# Nanobody mutations against a Bacillota nucleotidyltransferase domain

The target was a nucleotidyltransferase domain-containing protein from Bacillota. Its site combined a largely hydrophobic helix face, a neighbouring strand bearing acidic residues, and the surrounding loops. Every structure and binding outcome described here was computed rather than measured.

Target sequence: MNAQTNEIPQQYREDIDKALRILKAEGCTEVYLFGSLAEGRFNEGSDIDLAVKGCPKGKYYKIFGKLLMELNHSVDLIDLDRKNDFVRYIEQEGALLYVQ

Starting nanobody, 120 residues: QVQLQESGGGLVQAGGSLRLSCAASGSNIRVKIMGWYRQAPGKQRELVAHSASYGFTEYADSVKGRFTISRDNAKNTVYLQMNSLKPEDTAVYYCNAIIRRANGRIGEYWGQGTQVTVSS

Co-folded model of the target and the binder:
């Protein structure tokens, strides 16, 4: 994690580290945060909003399901390679914080 | 407790259409993923379609272009519109959901199943 992610509370950082291990083990090459954690608007109960590139095709729901079951915090996952309207929006707005 | 209730199955001729519904009930639940699996006699259960946040959907190759999954988040309900039905679509269709409960715990839930029979 880079220096900007060190401002995130410890229990969230532990879950983010676990998510990184899972995502890399599943073959994803790039991991980003978005949403309140990436923008420094953290509060108790915030979701961990993750975005990924380079994951094996067809694995989105397996990976998302695994994150949901294994992390302690609520998580959302978007696949930046799947180019839907939300992906185009968030890539244009630059609200992604590279994590690894 | 969280419960999933399917409806909309039945008998239809090949080429016809059906619309399945699955409603998740429970106090203060957040549905993260909802979808449909199916199981034909003597076969393993297989994915049909999933729906998740931010407009992400997934379909089995055998149903792409014929089936459409959609959600009504206000009702915690997922729909499967099945068009151009074929006899090989005959199966019991199961709703599946991954849901965050009010206590913050994540669980996986299954419906009881609804029979879809497509006659030639």
């Amino acid at each position: 994690m880079n220096a900007q992610t060190n401002e995130i509370p410890q229990q969230y950082r532990e879950d983010i580290d676990k998510a990184l291990r899972i995502l890399k083990a599943e073959g994803c090459t790039e991991v980003y945060l978005f949403g309140s954690l990436a923008e420094g608007r953290f509060n108790e109960g915030s979701d961990i909003d993750l975005a990924v590139k380079g994951c094996p095709k067809g694995k989105y729901y397996k990976i998302f399901g695994k994150l949901l079951m294994e992390l302690n915090h609520s998580v959302d996952l978007i696949d930046l390679d799947r180019k839907n309207d939300f992906v185009r929006y968030i890539e244009q707005e630059g609200a992604l914080l590279y994590v690894q | 407790q969280v419960q999933l209730q399917e409806s909309g199955g039945g008998l239809v001729q090949a080429g016809g259409s059906l619309r399945l519904s699955c409603a998740a009930s429970g106090s203060n639940i957040r549905v993260k993923i909802m979808g449909w699996y199916r199981q034909a006699p003597g076969k393993q259960r297989e994915l049909v379609a999933h729906s998740a946040s931010y407009g992400f959907t997934e379909y089995a190759d055998s149903v792409k272009g014929r089936f459409t999954i959609s959600r009504d988040n206000a009702k915690n309900t997922v729909y499967l519109q099945m068009n151009s039905l074929k006899p090989e679509d005959t199966a019991v269709y199961y709703c599946n959901a991954i849901i965050r409960r009010a206590n913050g715990r994540i669980g996986e839930y299954w419906g009881q199943g609804t029979q879809v029979t497509v006659s030639s």

Numbering is sequential along each chain, not by an antibody scheme. In the starting model, the nanobody's CDR1 reached the target's helix and its acidic D47 and D76. CDR2 ran from target Y61 across I78 to the N84 loop, and CDR3 touched L68, M69 and S74. Each design was made from the best design so far and compared with it.

## The Y61 ring and the acidic patch

The H50D variant probably bound about as well as the starting design. Nanobody H50, in CDR2, had packed against target Y61. The aspartate still did so and added a hydrogen bond involving backbone, suggesting that this contact did not need a ring. The mutation was not kept.

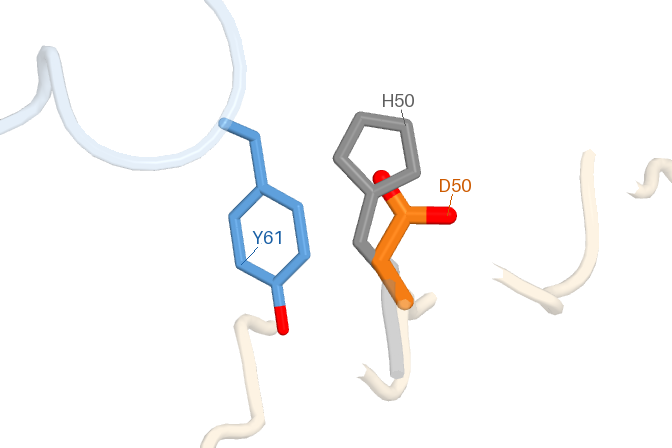
H50D beside target Y61, with the old side chain in gray, the new one in orange and target residues in blue. Only one of the repeated predictions is pictured each time, with dashes for its possible hydrogen bonds; a bond that most other predictions lack is treated as absent in the text.

K32Q/E58V/R100E made predicted binding far worse, and no convincing complex emerged. Nanobody K32, in CDR1, had formed salt bridges with target D47 and D76, hydrogen-bonded to S74 and the V75 backbone, and packed on L68. Nanobody E58 had rested against Y61, and R100 against S74. Removing positive charge near an acidic patch while adding a glutamate was a plausible cause, though the mutations could not be separated.

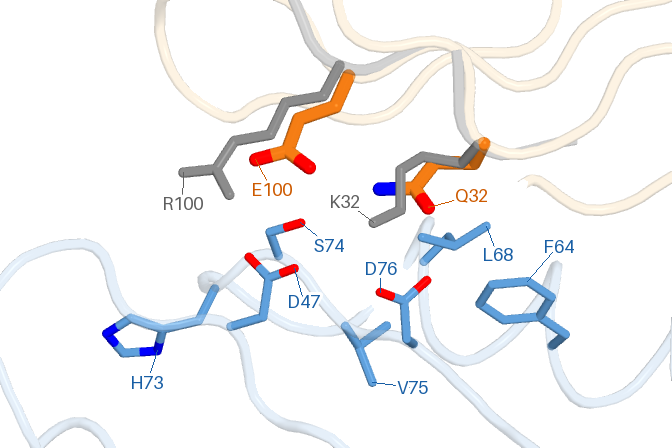
K32Q and R100E laid onto the earlier pose, near target D47, L68, S74 and D76.

With K32Y alone, the modelled grip loosened. The tyrosine kept the contacts with target L68 and S74 but lost the salt bridges and the bond to V75. Nanobody R30 picked up a salt bridge to D76, while R100 left S74. The lysine's charge apparently mattered, since its neighbour did not make up the loss.

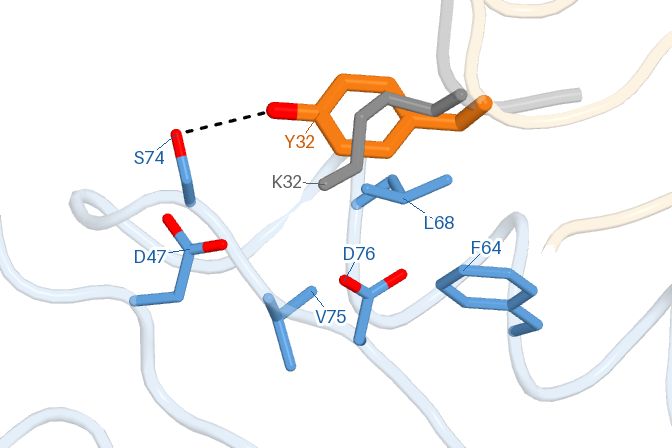
K32Y with target D47, L68, S74, V75 and D76.

For K32Y/S51M/E58T, the prediction was a large loss, with no reliable placement on the target. Nanobody S51 had only grazed target Y61, and E58 had packed on it. Since K32Y alone did less harm, one or both of these CDR2 mutations probably added to the damage.

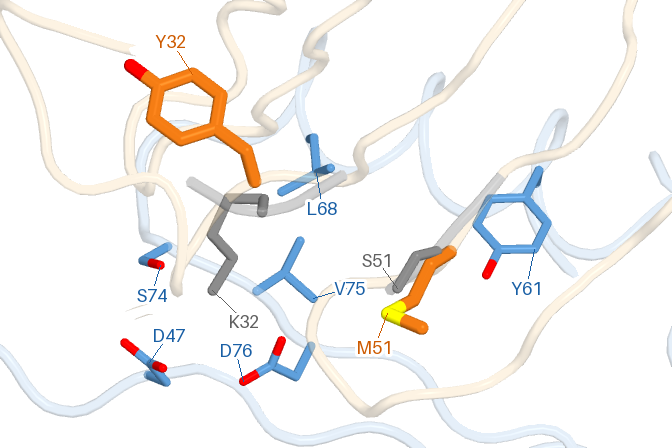
K32Y and S51M superimposed on the earlier pose, with target D47, Y61 and D76.

## CDR2 and the helix face

One would expect A52I/G55S/I106L to bind far more weakly, and its pose was uncertain. Nanobody A52 had sat against target Y61 and F64, with a backbone hydrogen bond to Y61. G55 had brushed target N84, and I106, in CDR3, had packed on L68 and M69. Enlarging two small CDR2 residues may have crowded the interface, but no single mutation could be blamed.

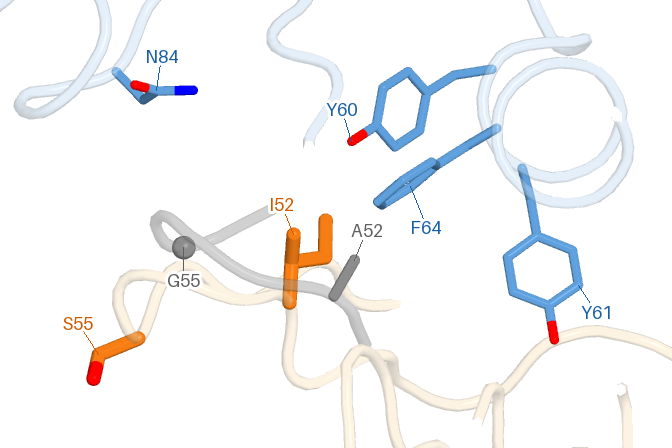
A52I and G55S near target Y60, Y61, F64 and N84.

I33Q/F56L/T57I was predicted to destabilize binding. Nanobody I33, in CDR1, had covered target Y61, F64 and L68, whereas glutamine reached only Y61. Leucine at 56 kept Y60 and I78 but lost the phenylalanine's packing on D79, N84 and V87. Position 57 retained its backbone bond to R82 and added one to Y61, which seemingly could not offset the thinner packing.

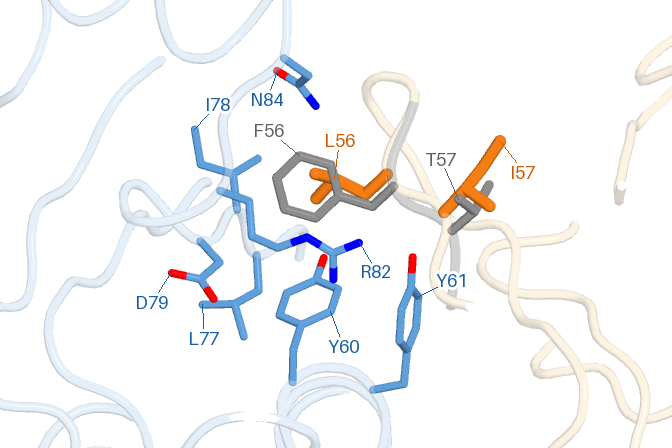
F56L and T57I with target Y60, Y61, I78, D79, R82 and N84.

The I98E variant probably bound about equally well. Nanobody I98, in CDR3, had barely reached target L68, and glutamate only skimmed G65 and L68. With so little contact, the charge seemed to cost nothing and gain nothing. The starting design remained the best so far.

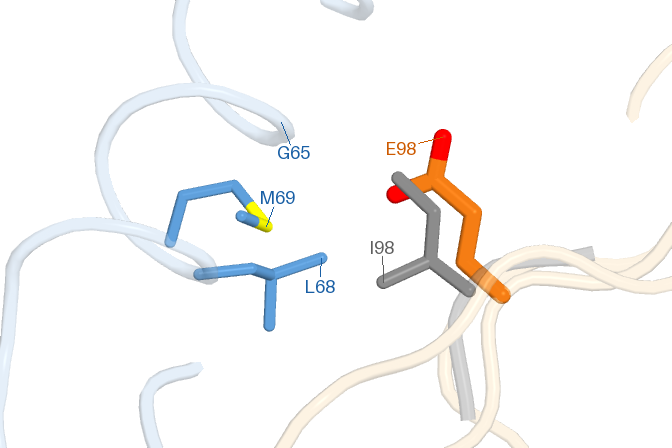
I98E near target G65, L68 and M69.

K32M/S51T/E58Q sharply worsened predicted binding and gave no trustworthy pose. Methionine has roughly lysine's length but cannot form salt bridges with target D47 or D76. The other mutations altered nanobody residues beside target Y61. The result fitted a need for charge at 32, although every design that changed E58 had also failed to settle.

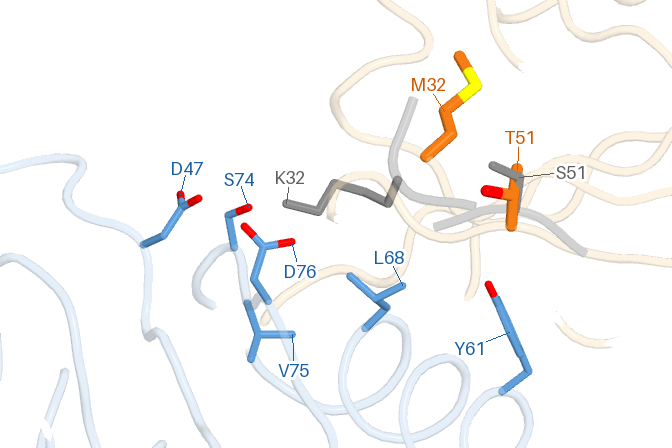
K32M and S51T laid over the earlier pose, with target D47, Y61, S74 and D76.

## CDR2 from Y61 to the N84 loop

G55W loosened the computed grip drastically, leaving the binding mode unresolved. The nanobody's glycine had made only glancing contact with target N84, so there was little direct interaction to lose. More likely the loop lacked room for a side chain or needed a backbone shape that favours glycine. Either would also fit the earlier design containing G55S.

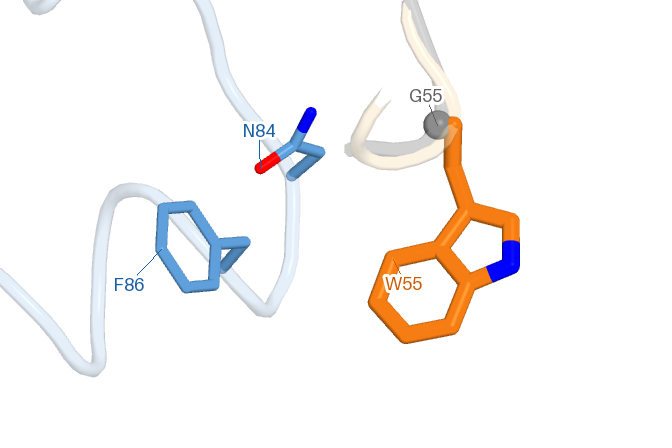
G55W beside target N84 and F86.

The call for H50W/S53D/R100L was a large predicted loss, without a dependable complex. Nanobody S53 had hydrogen-bonded to target D76, so an aspartate there risked setting two acids together. Tryptophan also added bulk where H50 had met Y61, and leucine removed the charge of R100 beside S74. Any of these could have contributed.

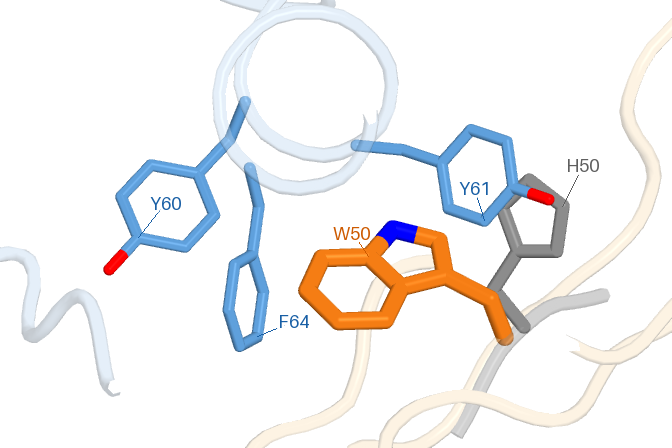
H50W with target Y60, Y61 and F64.

Y54F/F56V/R100A would be expected to bind more weakly than the best design so far. Phenylalanine at nanobody position 54 preserved the tyrosine's packing on target F34, D76, I78 and F86, and its backbone bond to N84. Valine at 56, however, reached only Y60, and alanine at 100 scarcely met S74. Nanobody A52 also stopped packing on Y61. The contacts pointed mainly to position 56, without isolating it.

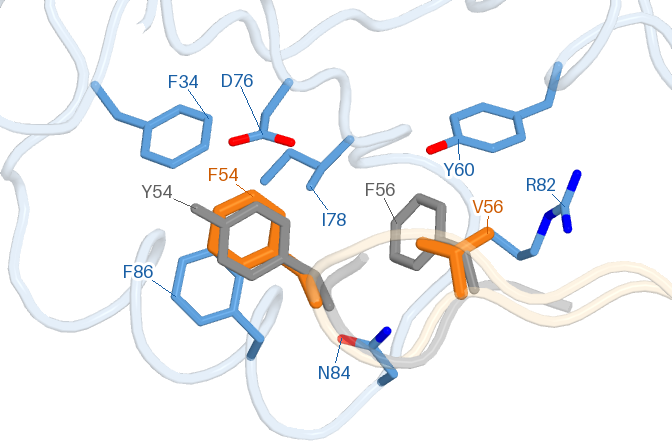
Y54F and F56V among target F34, Y60, D76, I78, N84 and F86.

Y54F/F56N/T57R also came out as destabilizing in the prediction. Nanobody position 54 again kept its contacts, and R57 kept the backbone bond to target R82. Asparagine at 56 hydrogen-bonded to Y60 and the D79 backbone but no longer packed on N84 or V87. Nanobody G55 gained a backbone bond to N84. These polar additions apparently did not replace an aromatic ring, though an arginine near R82 may also have hurt.

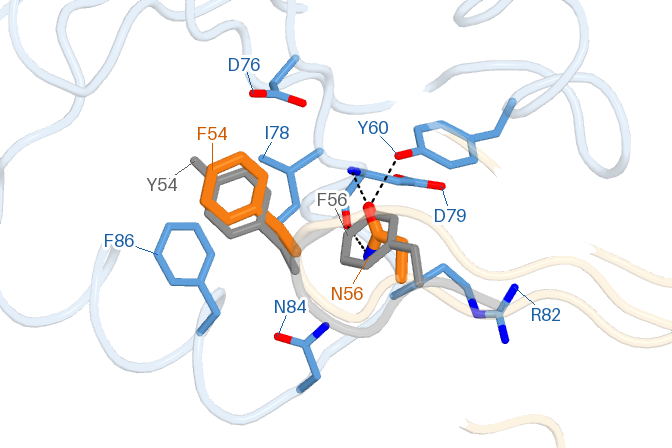
F56N and Y54F with target Y60, I78, D79, N84 and F86.

The H50T/A52F/S53V variant probably bound far worse, and it could not be placed with confidence. Valine could not reproduce nanobody S53's side-chain hydrogen bond to target D76. Threonine shortened the residue at 50 against Y61, while phenylalanine put a ring where only a methyl group had met Y61 and F64.

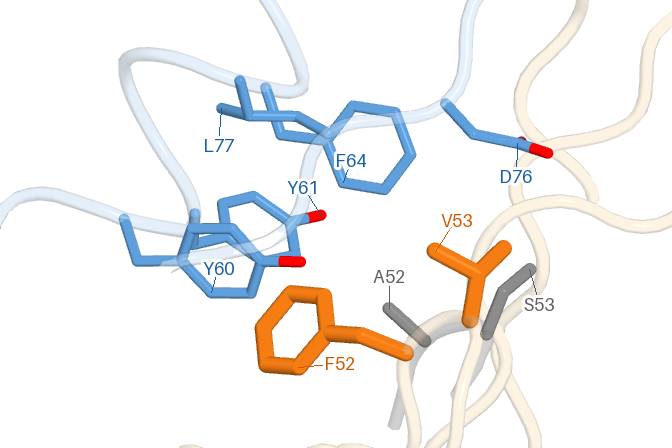
A52F and S53V near target Y60, Y61, F64 and D76.

A52V on its own greatly worsened predicted binding, again without a credible pose. Even this modest enlargement was enough, suggesting that the nanobody's alanine fitted very closely against target Y61 and F64. Crowding here could also account for the designs with isoleucine or phenylalanine at 52.

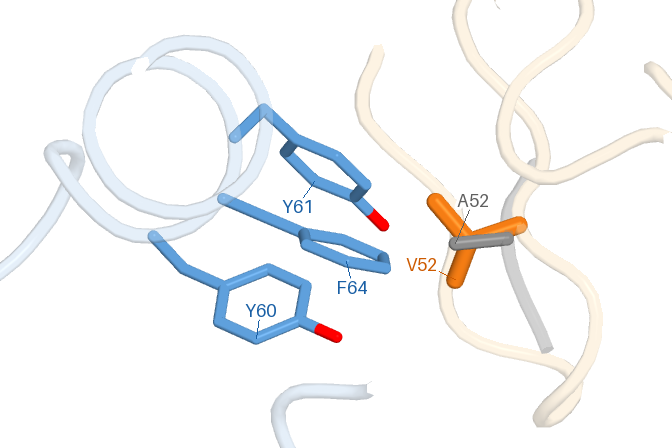
A52V against target Y60, Y61 and F64.

## CDR1 and CDR3 along the helix

With I33S, the modelled grip loosened. The nanobody's isoleucine had spanned target Y61, F64 and L68, but serine barely reached F64. Together with the earlier glutamine, this suggested that the helix face needed a sizeable nonpolar partner here. The starting design was still the best so far.

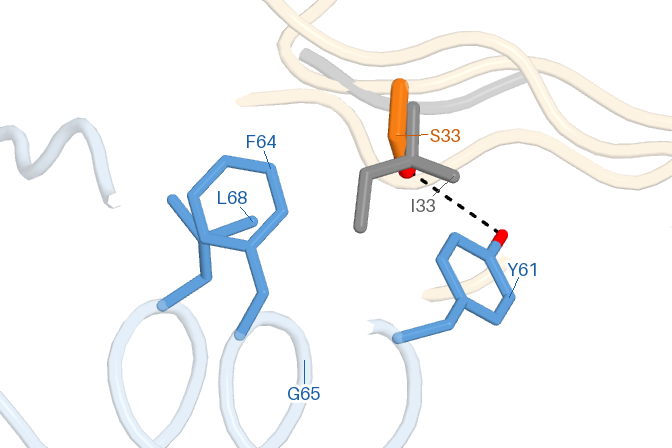
I33S facing target Y61, F64, G65 and L68.

For M34W, the prediction was a gain, and it became the best design so far. Neither methionine nor tryptophan at this CDR1 position touched the target consistently, so the contacts did not explain the result. Position 34 usually points into a nanobody's core, and an indirect effect on the neighbouring loops was one possibility.

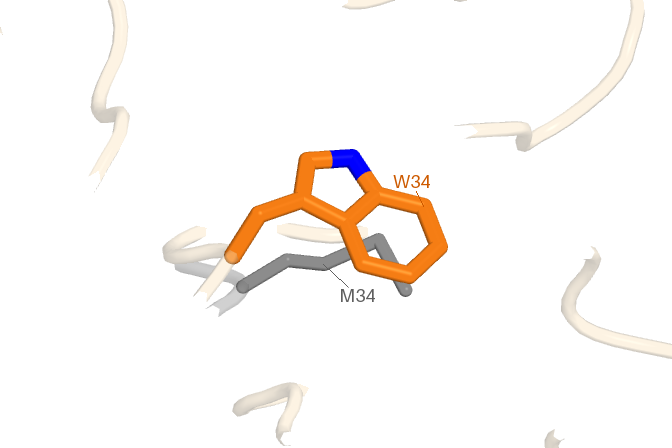
M34W, with no target residue close enough to be drawn.

Adding I106A to the M34W design was expected to tighten binding, and this mutation was carried forward too. The alanine kept target L68 but gave up M69. Meanwhile nanobody I98 came to pack on G65 and L68, and T57 gained a backbone bond to Y61, while K32 lost its bond to S74 and A52 its contact with Y60. The smaller residue may have let CDR3 settle closer to the helix, which the earlier leucine would not have done.

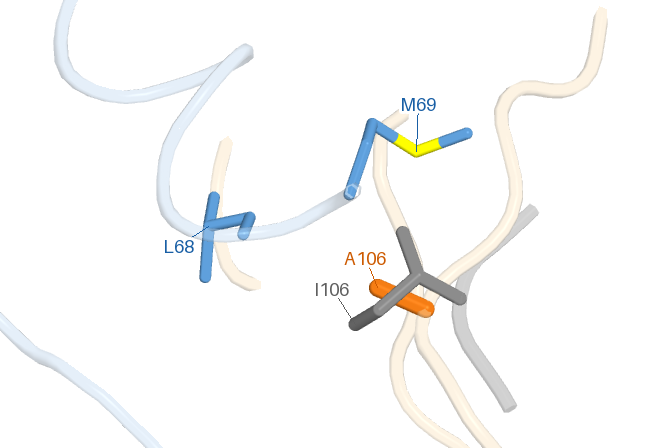
I106A beside target L68 and M69.

I33L/H50D/I98F, built on M34W/I106A, was predicted to stabilize binding further and was kept. Nanobody L33 retained target Y61, F64 and L68, and D50 stayed against Y61. F98 extended the isoleucine's packing on G65 and L68 to include Y61 and M69. Nanobody G35 gained a backbone bond to Y61, framework Y37 packed on that ring, and K32 regained S74. In exchange, R30 lost a bond to S74, A52 its packing on Y61, and F56 its backbone bond to Y61. Broader coverage by F98 was an attractive explanation, particularly as H50D had been neutral earlier, but it was not tested alone.

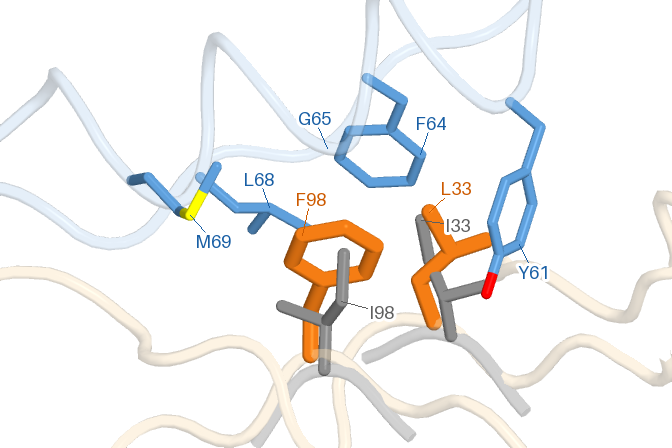
I33L and I98F along target Y61, F64, G65, L68 and M69.

## The whole interface

The best design overall carried I33L/M34W/H50D/I98F/I106A. It was predicted to bind far better than the starting nanobody, and its interface was modelled with confidence.

Final sequence: QVQLQESGGGLVQAGGSLRLSCAASGSNIRVKLWGWYRQAPGKQRELVADSASYGFTEYADSVKGRFTISRDNAKNTVYLQMNSLKPEDTAVYYCNAFIRRANGRAGEYWGQGTQVTVSS

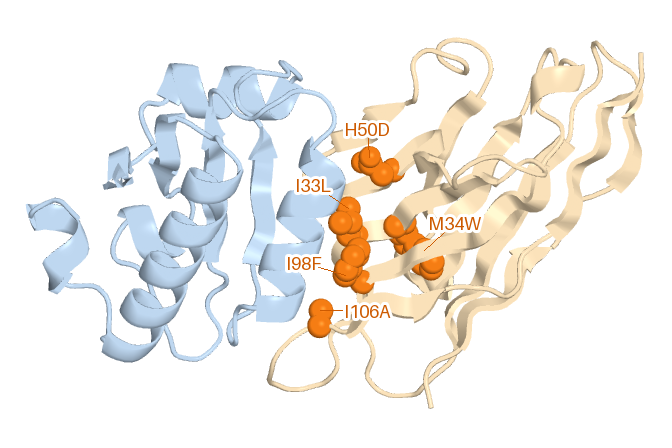
The final complex, with the target in pale blue, the nanobody in pale orange and the mutated side chains as orange spheres.

The predictions favoured nonpolar coverage of the target's Y61, F64, G65, L68 and M69 face, supplied by leucine or isoleucine at nanobody position 33 and, in the best design, phenylalanine at 98. Toward target I78, F86 and V87, they favoured aromatic rings at 54 and 56, although the evidence there came from combined mutations. At target D76, they favoured a positive lysine at 32, with the serine at 53 retained as a hydrogen-bond partner.

Small residues appeared just as important: alanine at nanobody position 52, glycine at 55 and alanine at 106. Tryptophan at 34 helped for reasons the contacts did not reveal, and position 50 accepted histidine or aspartate. The predictions argued against enlarging 52 or 55, removing the charge at 32, making 33 polar, or replacing the ring at 56 with a smaller side chain.